How does a binder hold a surface where greasy side chains lie beside acids, hydroxyls and a histidine? It has to cover the hydrocarbon while leaving the polar groups with partners. That is the problem facing a nanobody against this bacterial polymerase nucleotidyl transferase domain-containing protein.

Target: MVEGVLTMQEKELKIIERFKNLVSQKVKIYELRIFGSRVRGNATEESDLDVFLVVYRLDHSTEKYISDCAWEAGFPEDIIIIPVTISLDTLRNSPIRESVFIKNVYREGIAV

Starting nanobody: EVQLVESGGGLVQAGGSLRLSCVASGISIDHAHLAWYRQPPGNERDWVATIIAYITEYADSVKGRFTVSRDNAKNTLYLQMNSLEPEDTATYYCWDYYSGIWGQGTLVTVSS

Predicted starting complex, target first:
């Protein structure tokens, strides 16, 4: 292993992979996208890592598990992961699918 | 076991303001998917606002006048309603997407 500081982008991608792997142990993921300042290129080291997560089934226990995974994946790297999680049903069948937020995530977000 | 209790409704003059509260029990509102709906007299229930994690969205009819927020320490969701108009008269309901549970509602009457 080369002794060096991982770049912010490489560090972020490794954290997201860890997060995705942790979540996948109990939750079936439909889609994961990174969005926000880190996608637009104006992030700092202190910026949160914004993640949009679509899962097949979502309830309070699953939401807590995902939140715990976000904390576990980000804590060792001193990065806060902010997951915004919805179910596939919500994405397809609710009025929120037409929100500015959802439209922007699909226009600007990066699938991982 | 999930319970949502709305309060803060009442009679207010047009142009006035009210803040509604929705106290949750049996769940944590932190990062939850919560919404406000309203049912005008004799009409269907209409979506007002949604909060998912830190993301908020509003119906066009209330944008700029209403603000949703939460206080995690009090496990309470708020709806701040400003510049109230007679057409805002309705019973306001808090809704938890994950459990499907509604509160019992709080009546807001806006007089001219």
């Amino acid at each position: 292993m080369v002794e060096g500081v991982l770049t912010m982008q490489e560090k972020e991608l490794k954290i997201i992979e860890r997060f995705k792997n942790l979540v996948s142990q109990k939750v079936k993921i439909y889609e994961l996208r990174i969005f926000g300042s880190r996608v637009r290129g104006n992030a700092t080291e202190e910026s949160d890592l914004d993640v949009f997560l679509v899962v097949y089934r979502l309830d309070h226990s699953t939401e807590k598990y995902i939140s715990d995974c976000a904390w576990e994946a980000g804590f060792p790297e001193d990065i806060i992961i902010i997951p915004v999680t919805i179910s596939l049903d919500t994405l397809r069948n609710s009025p929120i699918r037409e929100s500015v937020f959802i439209k922007n995530v699909y226009r600007e977000g990066i699938a991982v | 076991e999930v319970q949502l209790v709305e309060s803060g409704g009442g009679l207010v003059q047009a142009g006035g303001s009210l803040r509604l509260s929705c106290v949750a029990s049996g769940i944590s509102i932190d990062h939850a998917h919560l919404a406000w709906y309203r049912q005008p007299p004799g009409n269907e229930r209409d979506w007002v606002a949604t909060i998912i994690a830190y993301i908020t969205e509003y119906a066009d009819s209330v944008k700029g006048r209403f603000t949703v927020s939460r206080d995690n320490a009090k496990n309470t969701l708020y709806l701040q309603m400003n510049s109230l108009e007679p057409e805002d008269t309705a019973t306001y309901y808090c809704w938890d997407y994950y459990s499907g549970i509604w509160g019992q509602g709080t009546l807001v009457t806006v007089s001219s």

Nothing here is measured in a lab: structures and outcomes alike are computed predictions. Numbering runs sequentially along each chain, following no antibody scheme. Every mutation is in the binder, made on the best design so far, called the reference.

## Positions 28, 96 and 98

Are leucine in place of Ser28, glutamate in place of Asp96 and leucine in place of Tyr98 tolerated together?

Result: No, predicted affinity falls. In the reference, Ser28 grazes target His60 and Asp96 hydrogen-bonds to it. Tyr98 lies against target Leu58, Asp59, His60 and Glu63, hydrogen-bonding to the last. Leucine cannot make that bond, but the variant has no reliable pose and no single mutation can be blamed.

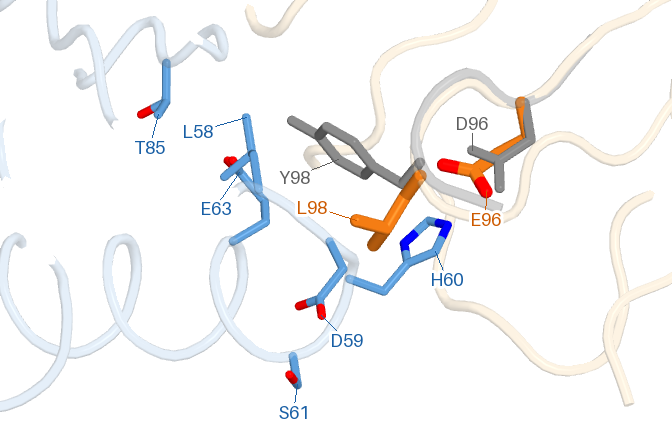
Leucine in place of Tyr98 and glutamate in place of Asp96, overlaid on the earlier pose near target His60 and Glu63, with old side chains gray, new ones orange and target residues blue. These views use one predicted model apiece and draw its polar contacts as dashes; a bond that most other predictions lack is treated as absent in the text.

## Positions 55, 57 and 98

Can we safely order tryptophan in place of Ile55, tyrosine in place of Glu57 and serine in place of Tyr98?

Result: No, binding is expected to drop sharply. Ile55 ordinarily meets target Val84 and Phe101, and Glu57 meets target Ser99. The variant cannot be placed with confidence; added bulk here, the lost ring at 98, or both may be responsible.

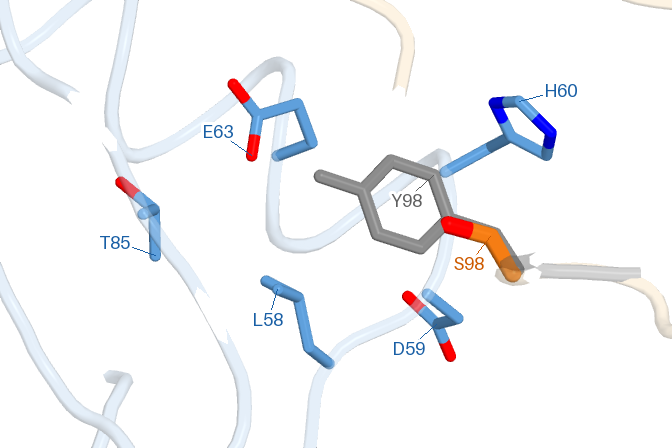
Serine in place of Tyr98, overlaid on the earlier pose near target Leu58, His60 and Glu63.

## Position 53

Would isoleucine in place of Ala53 be preferred over the reference?

Result: No, the reference is predicted to bind far better. Alanine only brushes target Val84. With isoleucine no dependable pose emerges, suggesting little room to spare.

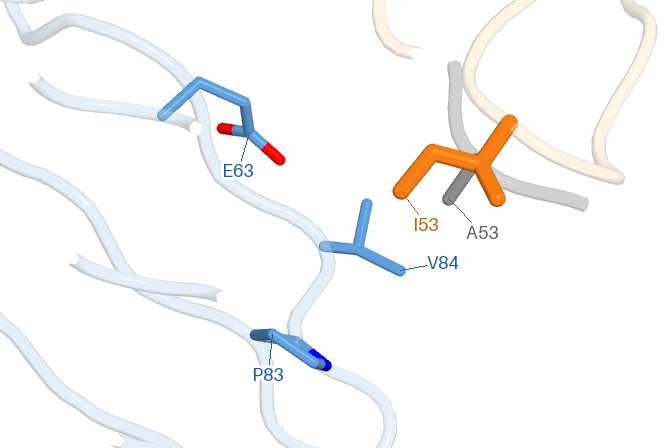
Isoleucine in place of Ala53, with target Glu63, Pro83 and Val84.

## Position 97

What does arginine in place of Tyr97 do to binding?

Result: Predicted binding is essentially unaltered, and the reference stays. Tyrosine hydrogen-bonds to target Ser87 and Thr90. Arginine keeps a bond to Thr90 and forms a salt bridge with target Asp89, apparently an even trade.

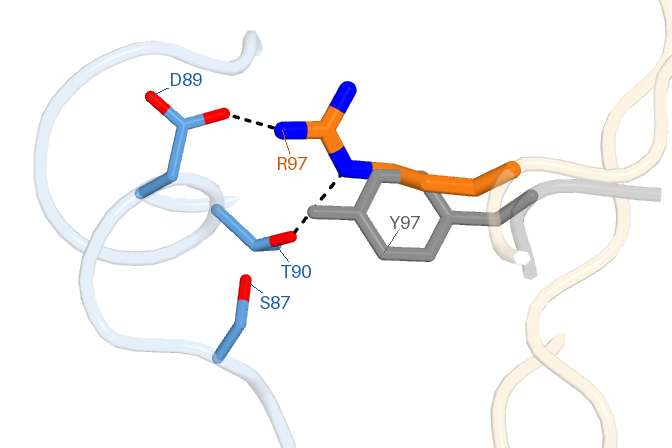
Arginine in place of Tyr97, with target Ser87, Asp89 and Thr90.

## Position 96

Is serine in place of Asp96 tolerated without loss of affinity?

Result: No, much of the predicted affinity is lost, and the pose becomes uncertain. Aspartate rests against target His60 and hydrogen-bonds to it. Serine, shorter and uncharged, is probably a poorer partner.

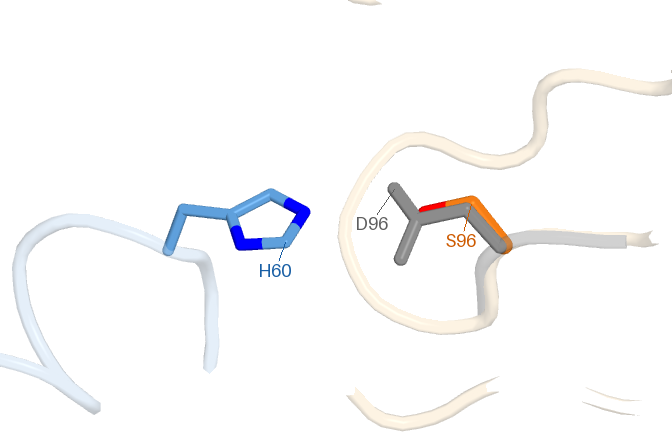
Serine in place of Asp96, overlaid on the earlier pose beside target His60.

## Position 55

Can we order methionine in place of Ile55 without worrying about binding?

Result: No, modelled binding drops steeply, leaving no trustworthy pose. Methionine is also hydrophobic, but longer and unbranched, so the contact with target Val84 and Phe101 seems to depend on shape.

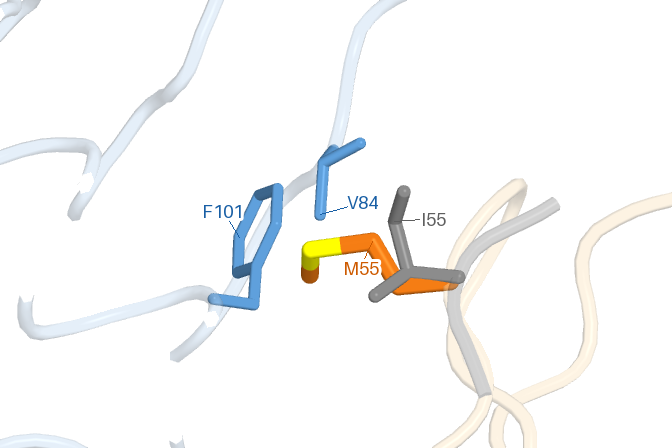
Methionine in place of Ile55, overlaid on the earlier pose by target Val84 and Phe101.

## Positions 52, 54 and 98

Would we prefer a variant with valine in place of Ile52, arginine in place of Tyr54 and methionine in place of Tyr98?

Result: No, the reference is predicted to bind better. Its Ile52 touches target Ile86 and Ile96, while its Tyr54 covers target Ile82 and Val84 and hydrogen-bonds to target Asp50. Removing two rings that each combine packing with a hydrogen bond may be costly, but the pose is uncertain and the effects cannot be separated.

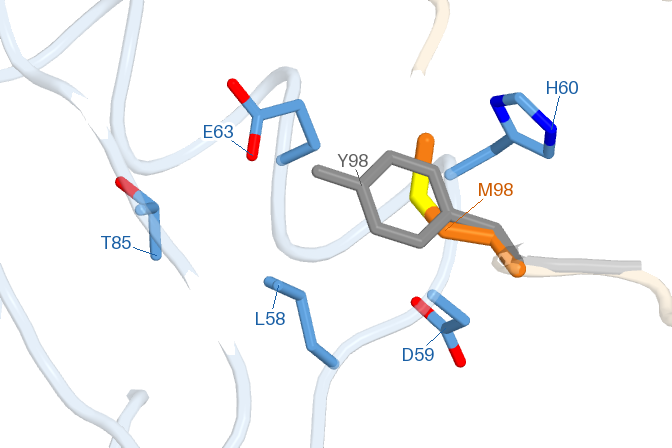
Methionine in place of Tyr98, overlaid on the earlier pose near target Leu58, His60 and Glu63.

## Position 55

What is the consequence of serine in place of Ile55?

Result: Greatly reduced predicted binding, with no settled pose. A small polar group is presumably poor cover for target Val84 and Phe101.

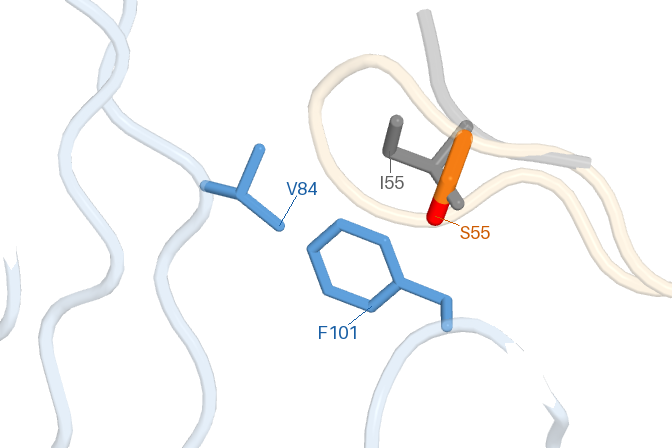
Serine in place of Ile55, overlaid on the earlier pose by target Val84 and Phe101.

## Position 98

Is arginine in place of Tyr98 tolerated?

Result: No, computed affinity falls a long way. Arginine could in principle pair with target Asp59 or Glu63, yet no convincing pose appears. Charge seems no substitute for tyrosine's ring and hydroxyl.

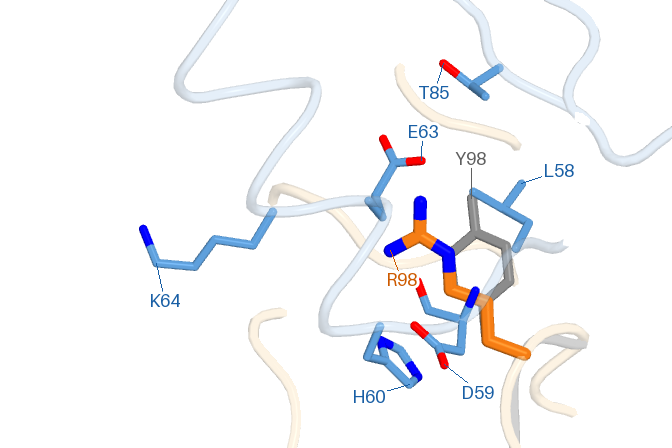
Arginine in place of Tyr98, overlaid on the earlier pose near target Asp59, His60, Glu63 and Lys64.

## Position 55

Can we order valine in place of Ile55 without risking binding?

Result: Yes, binding is expected to improve, and this variant becomes the reference. Valine keeps target Val84 and Phe101 and also meets target Ile96. Elsewhere, the Ser28 backbone gains a hydrogen bond to target His60, Thr50 leaves target Ile96, and Tyr97 loses its bond to target Thr90. Taken with methionine and serine, this suggests a site suited to compact, branched hydrocarbon.

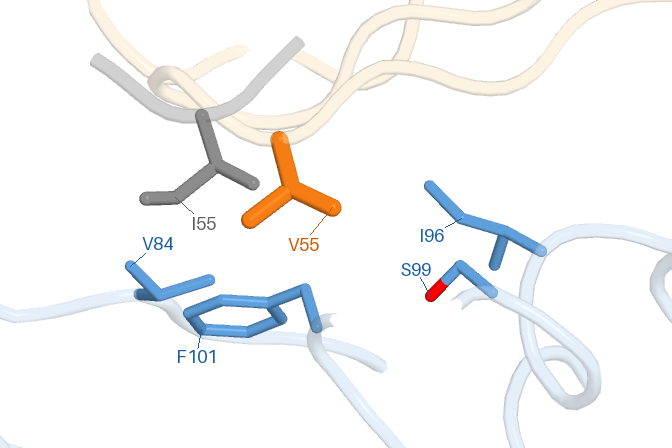
Valine in place of Ile55, with target Val84, Ile96 and Phe101.

## Position 57

Would leucine in place of Glu57 be preferred for engaging the target?

Result: No, the reference has better predicted binding. Leucine keeps target Ser99 and adds target Ile96 and Phe101, while binder Trp47 and Thr50 also reach that isoleucine. However, Ser28 loses its bond to target His60, His31 leaves target Glu63, and Ile52 trades target Ile86 for Val84. The distant losses may outweigh the local gain.

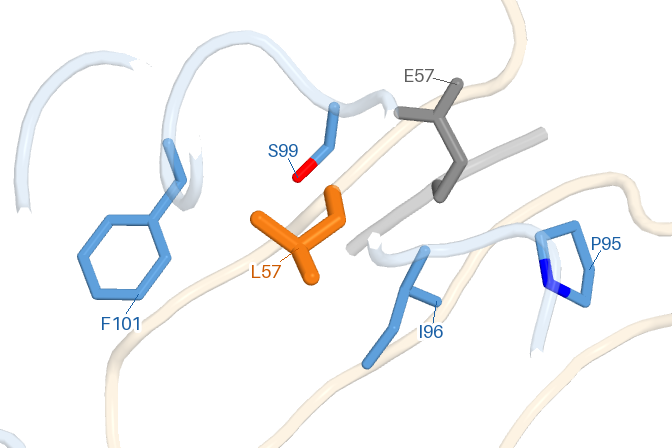
Leucine in place of Glu57, with target Ile96, Ser99 and Phe101.

## Position 52

How does leucine in place of Ile52 affect binding?

Result: Predicted binding is enhanced, and the mutation is carried forward. Leucine retains target Ile86 and Ile96 and adds Val84, which binder Ala53 releases. Tyr97 gives up a hydrogen bond to target Asp89 and settles against target Thr90 and Ser94. Leucine branches farther from the backbone, which may fit this hydrophobic patch better.

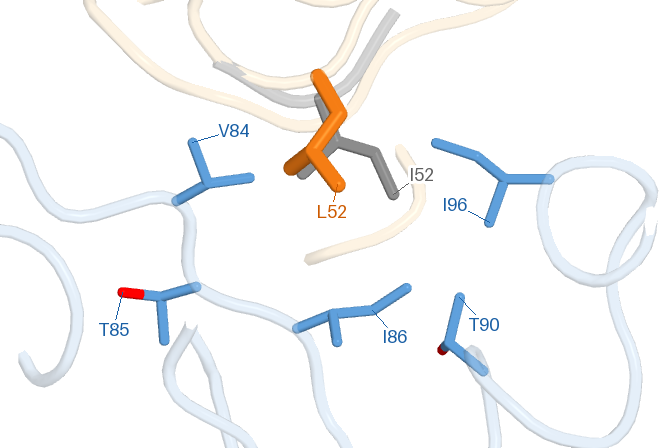
Leucine in place of Ile52, with target Val84, Ile86 and Ile96.

## Position 31

Is glycine in place of His31 tolerated without loss of affinity?

Result: No, the predicted loss is large, and the pose is no longer reliable. His31 only skims target Glu63, so the contacts do not explain this. Glycine might loosen the CDR1 loop.

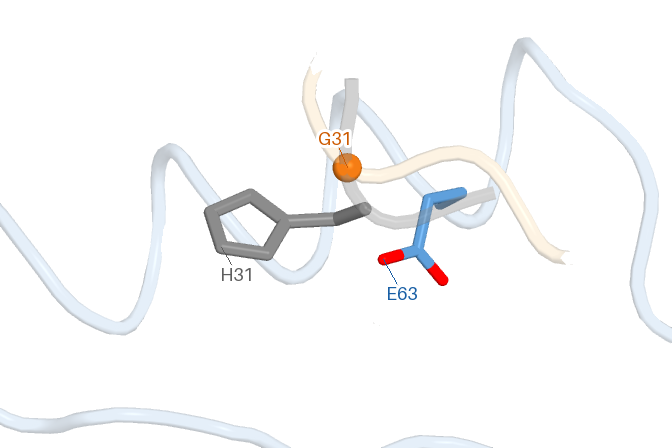
Glycine in place of His31, with target Glu63.

## Position 97

Can we safely order aspartate in place of Tyr97?

Result: No, binding is expected to drop. Aspartate hydrogen-bonds to target Thr90, and Ala53 regains target Val84, but the ring's contact with target Ser94 disappears. The lost coverage may matter in this setting.

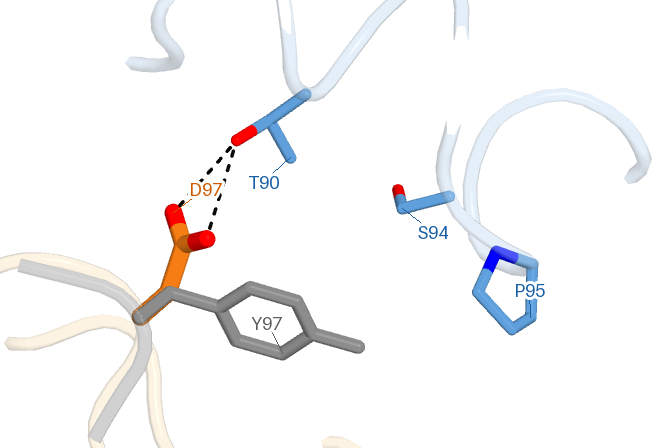
Aspartate in place of Tyr97, with target Thr90, Ser94 and Pro95.

## Positions 33, 57 and 97

Would we prefer asparagine in place of His33, leucine in place of Glu57 and aspartate in place of Tyr97 together?

Result: Yes, this variant is predicted to bind better and becomes the reference. His33 made only glancing contacts, whereas Asn33 hydrogen-bonds to the backbone of target Thr85. Leu57 covers target Ile96, Ser99 and Phe101, and Asp97 bonds to target Thr90. Trp47 and Thr50 gain target Ile96, while Ser28 loses its bond to target His60.

Two of these mutations lowered predicted binding alone, Leu57 on an earlier reference. It is tempting to credit Asn33, but no variant isolates it, and the benefit may need the combination.

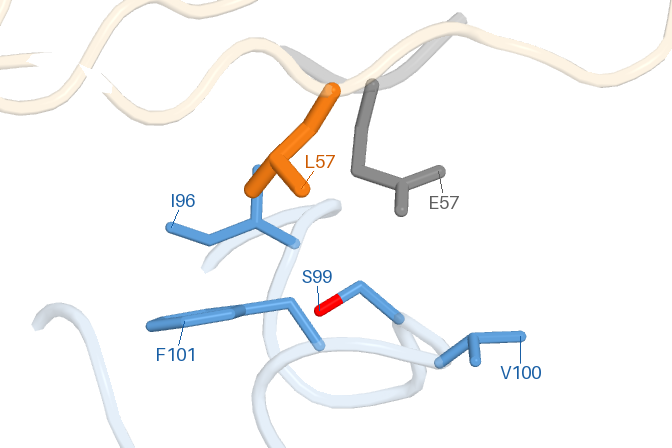
Leucine in place of Glu57, with target Ile96, Ser99, Val100 and Phe101.

## Positions 27, 50 and 96

What follows from threonine in place of Ile27, tyrosine in place of Thr50 and glutamine in place of Asp96?

Result: Greatly reduced predicted binding. Thr27 only grazes target His60, where isoleucine rested, and Gln96 finds no steady partner. Tyr50 still meets target Ile96, but Trp47 loses it, His31 loses target Glu63, and Val55 loses target Val84. A weaker hold on target His60 would agree with the serine variant at 96, though any of the three may contribute.

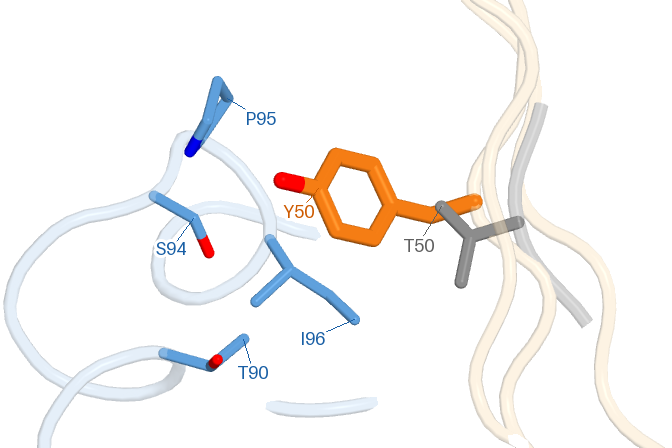
Tyrosine in place of Thr50, with target Thr90, Ser94, Pro95 and Ile96.

## What does this target want?

The best design carries Asn33, Leu52, Val55, Leu57 and Asp97. Its interface is confidently modelled, and it is predicted to bind far better than the start.

Final nanobody: EVQLVESGGGLVQAGGSLRLSCVASGISIDHANLAWYRQPPGNERDWVATILAYVTLYADSVKGRFTVSRDNAKNTLYLQMNSLEPEDTATYYCWDDYSGIWGQGTLVTVSS

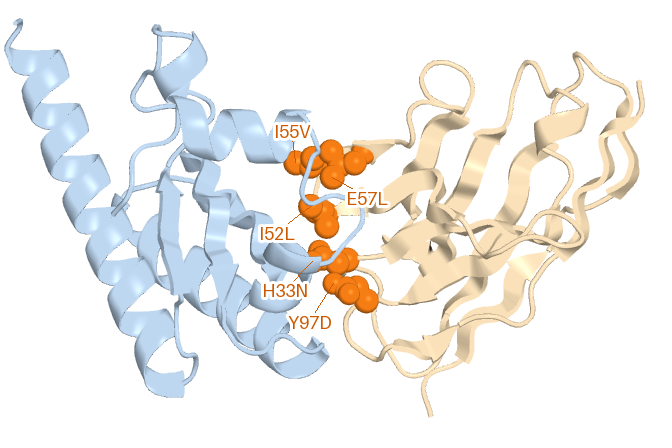
The whole final complex, target pale blue and binder pale orange, with side chains that differ from the start as orange spheres.

The predictions favor closely fitted hydrocarbon from CDR2 over target Val84, Ile86, Ile96 and Phe101, particularly leucine at 52 and valine at 55. Framework Tyr37 and Trp47 extend the cover to target Pro95. On the polar side, they favor keeping Asp96 against target His60 and Tyr98 against target Glu63 and its neighbors. Tyr54 similarly combines packing with a bond to target Asp50, though it is never tested alone. Asn33, Leu57 and Asp97 are favored as a set.

The predictions argue against a bulky isoleucine at binder position 53, a long or small polar side chain at 55, glycine at 31, and replacing Asp96 or Tyr98. They also caution against judging a mutation by its new contacts alone, since the rest of the interface can shift with it.